The nanobody covered a surface of a DUF960 domain-containing protein from Sporomusaceae where a helix lies beside a β-strand, presenting hydrophobic side chains, lysines and exposed backbone. The structures were computed rather than measured, as was every judgment of whether a change strengthened, weakened or maintained binding.

Target sequence: MFTSKWYATRGIATEVGLDIQLTLWSMIDKRKKIGIEVDYLQVFELSINSKDGISVQKVIHRQECPPAIATYFLPIIETPIEMTIWAMDSEEYCMMLLPEEY

Starting nanobody: QLQLVESGGGLVQAGGSLRLSCTASGFTYVMGWFRQGPGKEREFVASISSDGGYTNYADSVKGRFTISRDNAKNTLYLQMNSLKSEDTAVYYCAADDGLFGLLPEEPILWDYWGKGTRVTVSS

Here is the predicted structure of the unmutated complex.
Amino acid sequence: MFTSKWYATRGIATEVGLDIQLTLWSMIDKRKKIGIEVDYLQVFELSINSKDGISVQKVIHRQECPPAIATYFLPIIETPIEMTIWAMDSEEYCMMLLPEEY
Amino acid sequence: QLQLVESGGGLVQAGGSLRLSCTASGFTYVMGWFRQGPGKEREFVASISSDGGYTNYADSVKGRFTISRDNAKNTLYLQMNSLKSEDTAVYYCAADDGLFGLLPEEPILWDYWGKGTRVTVSS
Repeated sequence: MFTSKWYATRGIATEVGLDIQLTLWSMIDKRKKIGIEVDYLQVFELSINSKDGISVQKVIHRQECPPAIATYFLPIIETPIEMTIWAMDSEEYCMMLLPEEY
Repeated sequence: QLQLVESGGGLVQAGGSLRLSCTASGFTYVMGWFRQGPGKEREFVASISSDGGYTNYADSVKGRFTISRDNAKNTLYLQMNSLKSEDTAVYYCAADDGLFGLLPEEPILWDYWGKGTRVTVSS
């Protein structure tokens, strides 16, 4: 799972910076590295965590089967965004997309 | 192999203070403190970004504990004030050598761990 070439939809390419895209792919790789079986659908909930005038990117990385959830704060992301992003494995390729693009 | 060594644990009365230290044998990116109380699972306490500019705290310790680091000494600190009996635990230093500086809250996502230092808060 998630071993094939990575692609992004037009929506991802226009709305999501490459720094965020690469970070989300690295979260899937981390899940594999720690021995959690990755589901064909990975869900990323991006939100902005604001405290004391400082905004930081928050990401909740979830999957259904087996159930897994991880919460990350990403202070290195210069421009935090709010959206839901999917990554899907289709054996021959992997695609990062917006849910409405499915 | 990165090594992490905690120190500064001990016995302290409720309301008291302790300062924990963790020395790393090499360069680290993000670092954090976790704790494991009697009969409990290991839980998140605090984390700090590689440059020290961003910190995150568990709700149970906000306002009482302060995480900091001295990168010149490869040393992580936890200043613990207004200690309570429920703060009694073994405290663990953790590090992640991830390139992107991710600050996860789940223990399973951290790559390196110290052996822990024991903190006992008496009533």

Numbering is sequential along each chain and follows no antibody scheme. Each variant was built on and compared with the incumbent, the best design up to that point.

With L109W, the binder's engagement was predicted to be severely impaired. L109 had rested against target K30 and Y72, with a backbone hydrogen bond to K30. The variant could not be placed reliably, suggesting that tryptophan was too bulky for the space between helix and strand.

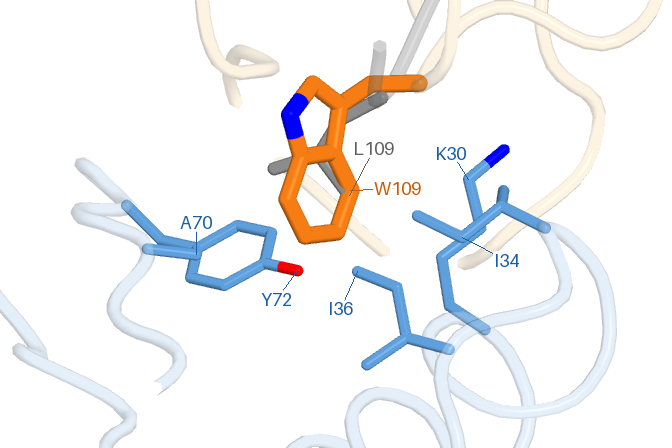
L109W, with the old side chain in gray, the new one in orange, and target K30, I34, I36, A70 and Y72 in blue. These views use one predicted model apiece and draw its polar contacts as dashes; the text follows the consensus of the predictions, so the two can differ.

The binding prediction for D96G with L109P was a large loss. Glycine removed the salt bridge from D96 to target K30, while proline restricted the backbone at another contact with that lysine. No dependable pose emerged, and either change could have been responsible.

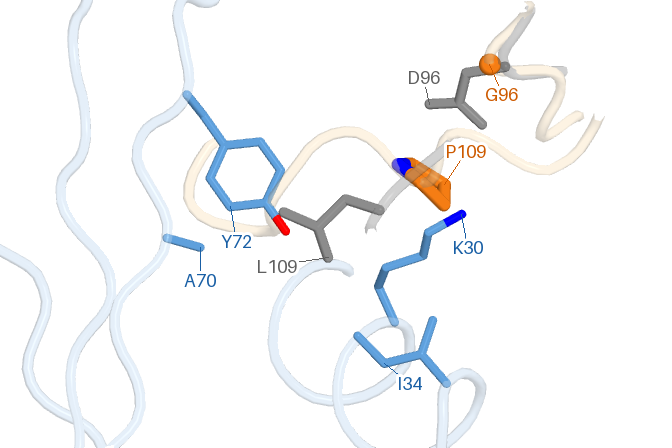
D96G and L109P, laid onto the earlier design's pose, with target K30, I34, A70 and Y72.

The E106Y variant was expected to bind far more weakly than the incumbent. E106 had lain against target A70 and hydrogen-bonded to the backbone of T71. A rigid aromatic ring probably could not reproduce that arrangement, although the variant's placement was uncertain.

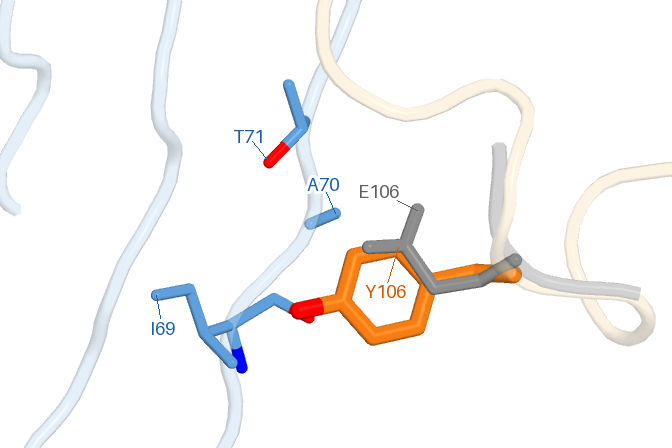
E106Y, laid onto the earlier design's pose, with target I69, A70 and T71.

When the binder took on F100Y and E106I, modelled engagement fell sharply. F100 had contacted L22 and S26 on the target helix, and isoleucine lacked the polar tip that E106 presented to the strand. Neither effect could be traced in the unreliable model.

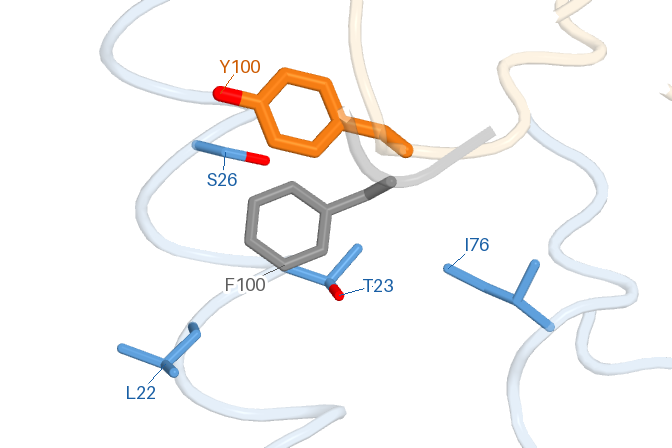
F100Y, laid onto the earlier design's pose, with target L22, T23, S26 and I76.

For I108V, the computed call was essentially no change. Valine kept the contact with target I34, so a slightly smaller branched side chain appeared sufficient. Binder F100 lost its contact with target L22, and the incumbent was retained.

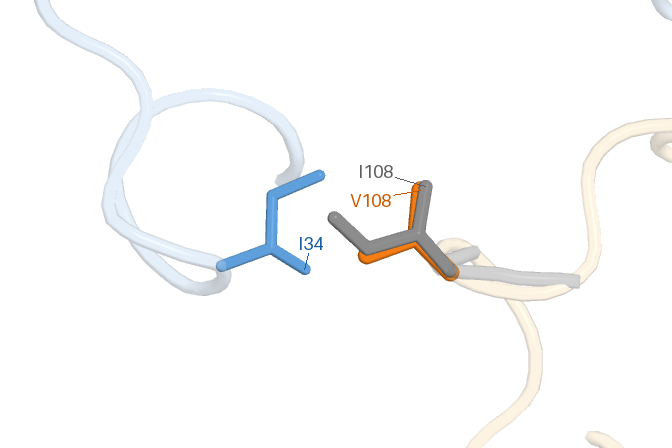
I108V beside target I34.

The E106D variant showed weaker predicted binding than the incumbent. Aspartate only grazed target I69, giving up the contact with A70 and the hydrogen bond to T71. Because the charge was conserved, the extra reach of glutamate probably mattered.

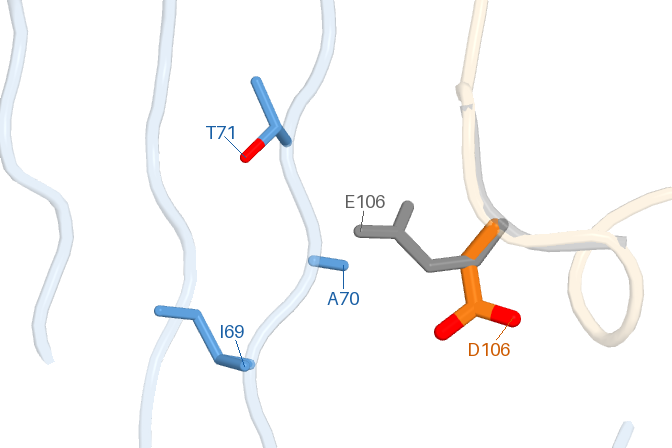
E106D with target I69, A70 and T71.

Introducing L102V and L103W was predicted to impair engagement greatly. L102 had sat against target Y72 and L74, while L103 contacted F73 and P75 and paired its backbone with that of F73. Shortening one side chain and enlarging the next may have disturbed this fit, and no credible pose remained.

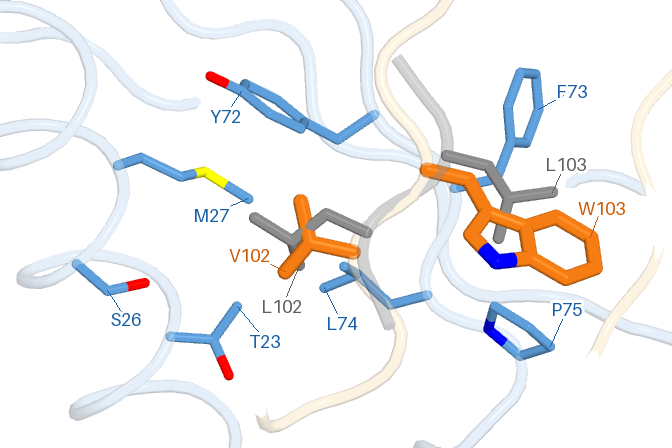
L102V and L103W with target residues including Y72, F73, L74 and P75.

The prediction for G101A with L102H was a large loss of binding, with the pose left unresolved. G101 had only brushed target F73 and P75, but may have allowed a turn that alanine disfavored. Alternatively, polar histidine may have suited target Y72 and L74 poorly.

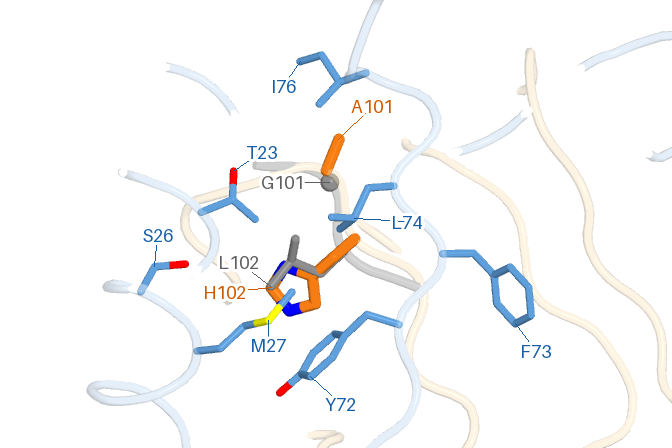
G101A and L102H with target residues including M27, Y72, F73 and L74.

The variant carrying F100Y alone was expected to bind on par with the incumbent, which it did not replace. Tyrosine contacted target S26 but no longer L22, and binder N56 gained a hydrogen bond to target K51. This tolerance pointed to E106I as the likelier cause of the loss when the two were combined.

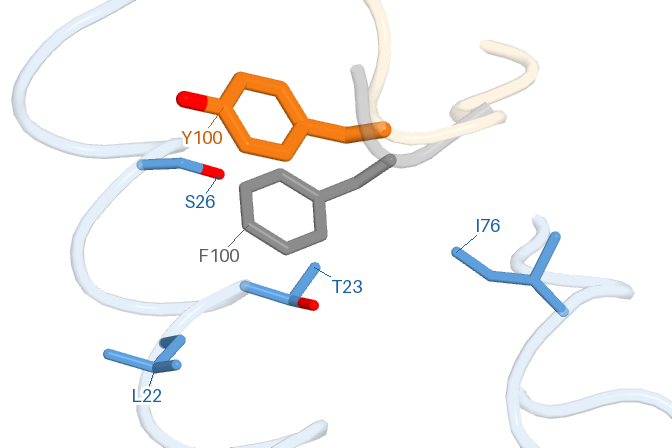
F100Y with target L22, T23, S26 and I76.

With Y54A, computed engagement was impaired. The tyrosine ring had covered a hydrophobic patch formed by target V56, F73 and P75. Alanine was presumably too small to do so, though the model gave no trustworthy position for the binder.

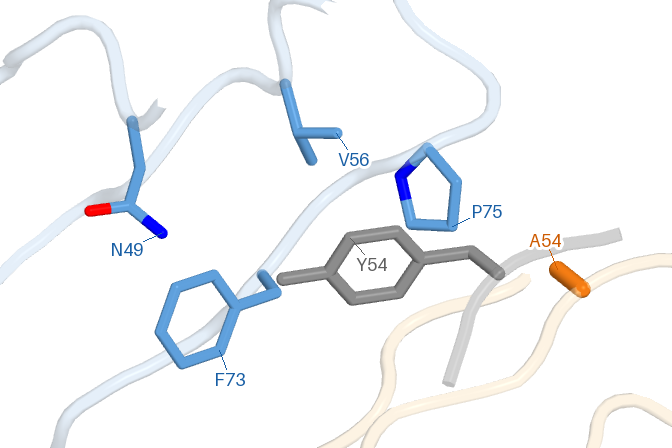
Y54A with target N49, V56, F73 and P75.

The modelled binding call for F100L with P104Y was a loss. L100 met target T23 in place of L22 and S26, binder L102 also reached T23, and Y104 kept the contact with target Y72. However, binder E105 lost its backbone hydrogen bond to target T71, perhaps because proline had held the adjoining backbone in position.

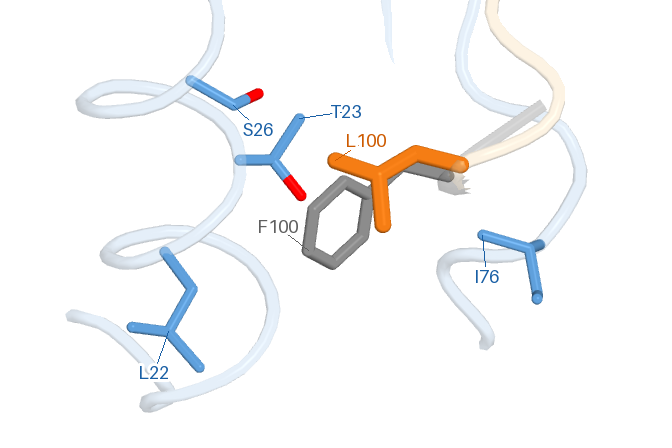
F100L with target L22, T23, S26 and I76.

The variant combining I108G and L109P was predicted to bind more weakly than the incumbent. The original residues had together covered target I34, K30 and Y72. Their replacements offered less hydrophobic surface and could have reshaped the loop, but the structure was too uncertain to show this.

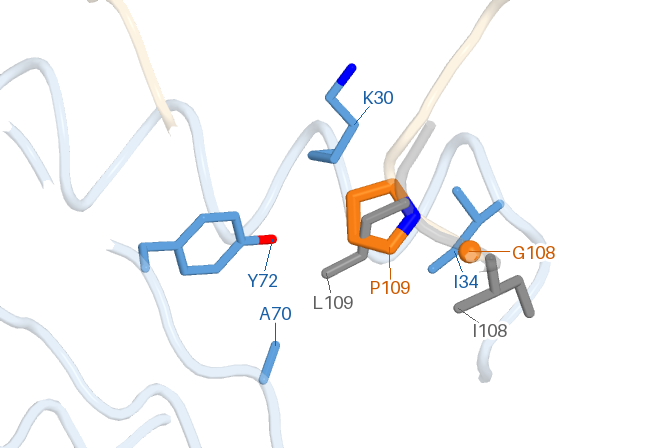
I108G and L109P with target K30, I34, A70 and Y72.

When the binder took on L99P and E105Q, predicted engagement was enhanced, and this variant became the incumbent. Q105 kept the backbone hydrogen bond to target T71 and the contact with F73, and now also rested against T71. Binder L102 additionally reached target T23. Position 99 had no persistent target contact before or after. A neutral amide may have lain more easily on the strand, or proline may have stiffened the loop; the two effects were not separated.

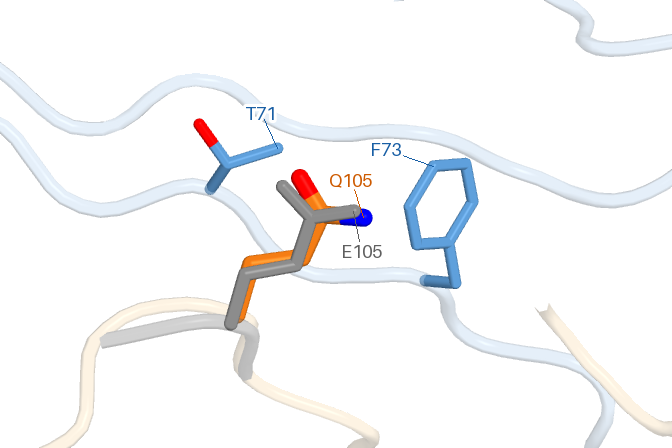
E105Q with target T71 and F73.

The binding prediction for Y29G was a large gain, and the change was carried forward with L99P and E105Q. Neither tyrosine nor glycine touched the target consistently. Binder L103 gained packing against target F73, a contact also seen in the starting design, which hardly explained so large an effect. Removing the ring may have let the binding loops settle more favorably.

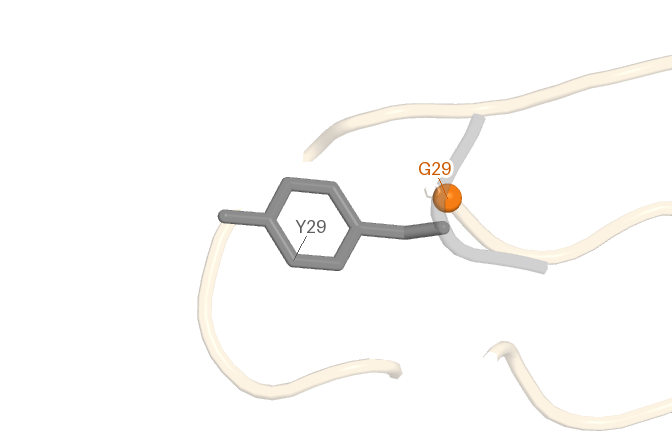
Y29G, with no target residue near enough to be drawn.

The variant with G101F and L102V was expected to bind far more weakly than the incumbent. F101 reached target I76, while V102 retained target Y72 and L74 but lost T23 and M27. Leucine had spanned helix and strand, and valine was apparently too short to do so, although the loss of glycine's flexibility may also have contributed.

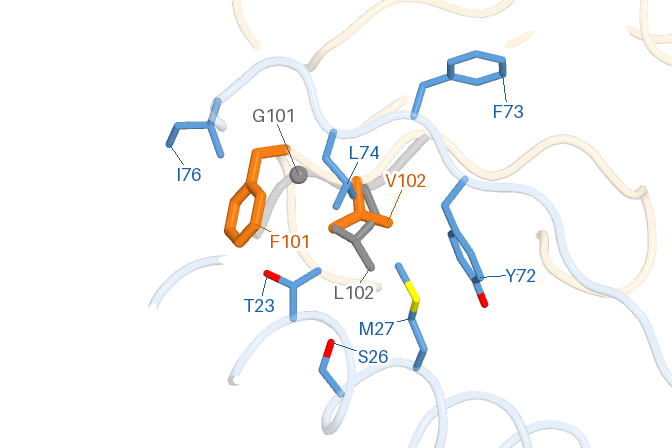
G101F and L102V with target residues including T23, M27, Y72, L74 and I76.

With E106A and L109I, modelled engagement was severely impaired. In the incumbent, E106 contacted target A70 and T71 and hydrogen-bonded to the latter, while L109 lay against target K30, A70 and Y72. Alanine could form no side-chain hydrogen bonds, and isoleucine's branching may have fitted poorly, but no reliable pose was available to check either explanation.

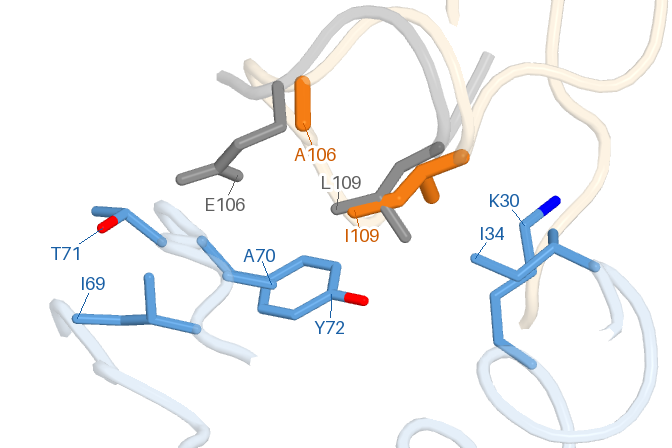
E106A and L109I with target residues including K30, A70, T71 and Y72.

The best design overall carried Y29G, L99P and E105Q. It was predicted to bind far better than the starting nanobody, and its interface was modelled with confidence.

Final nanobody: QLQLVESGGGLVQAGGSLRLSCTASGFTGVMGWFRQGPGKEREFVASISSDGGYTNYADSVKGRFTISRDNAKNTLYLQMNSLKSEDTAVYYCAADDGPFGLLPQEPILWDYWGKGTRVTVSS

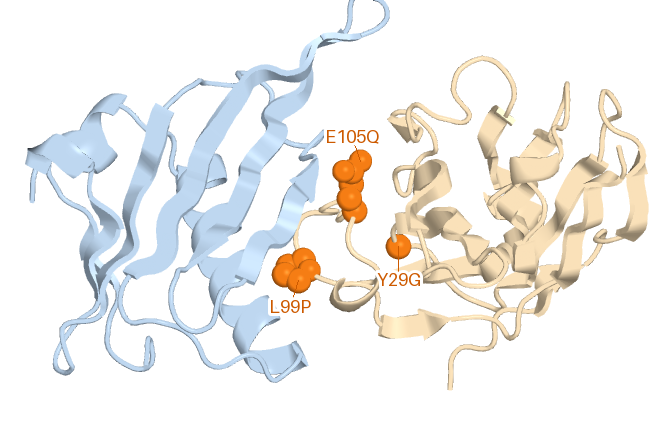
The final complex, with the target in pale blue, the binder in pale orange, and side chains that differ from the start as orange spheres.

Taken together, the predictions favored a binder whose long third loop ran along the target strand, with L103 and Q105 making backbone hydrogen bonds to target F73 and T71. They favored the reach and polar tip of glutamate at binder position 106, leucines spanning helix and strand at 102 and 109, and an aromatic ring at 54 over target V56, F73 and P75. Binder D96 and D111 supplied acidic partners for target K30, with D111 also reaching K33. Away from the interface, glycine was preferred to tyrosine at 29, while proline at 99 was assessed only together with Q105. Tyrosine at 100 and valine at 108 were tolerated.

The predictions argued against shortening E106 or making it aromatic, enlarging L109 to tryptophan, and removing the Y54 ring. They also favored leaving binder D96 and the stretch from G101 to P104 intact and keeping proline out of position 109, although that evidence came only from paired changes.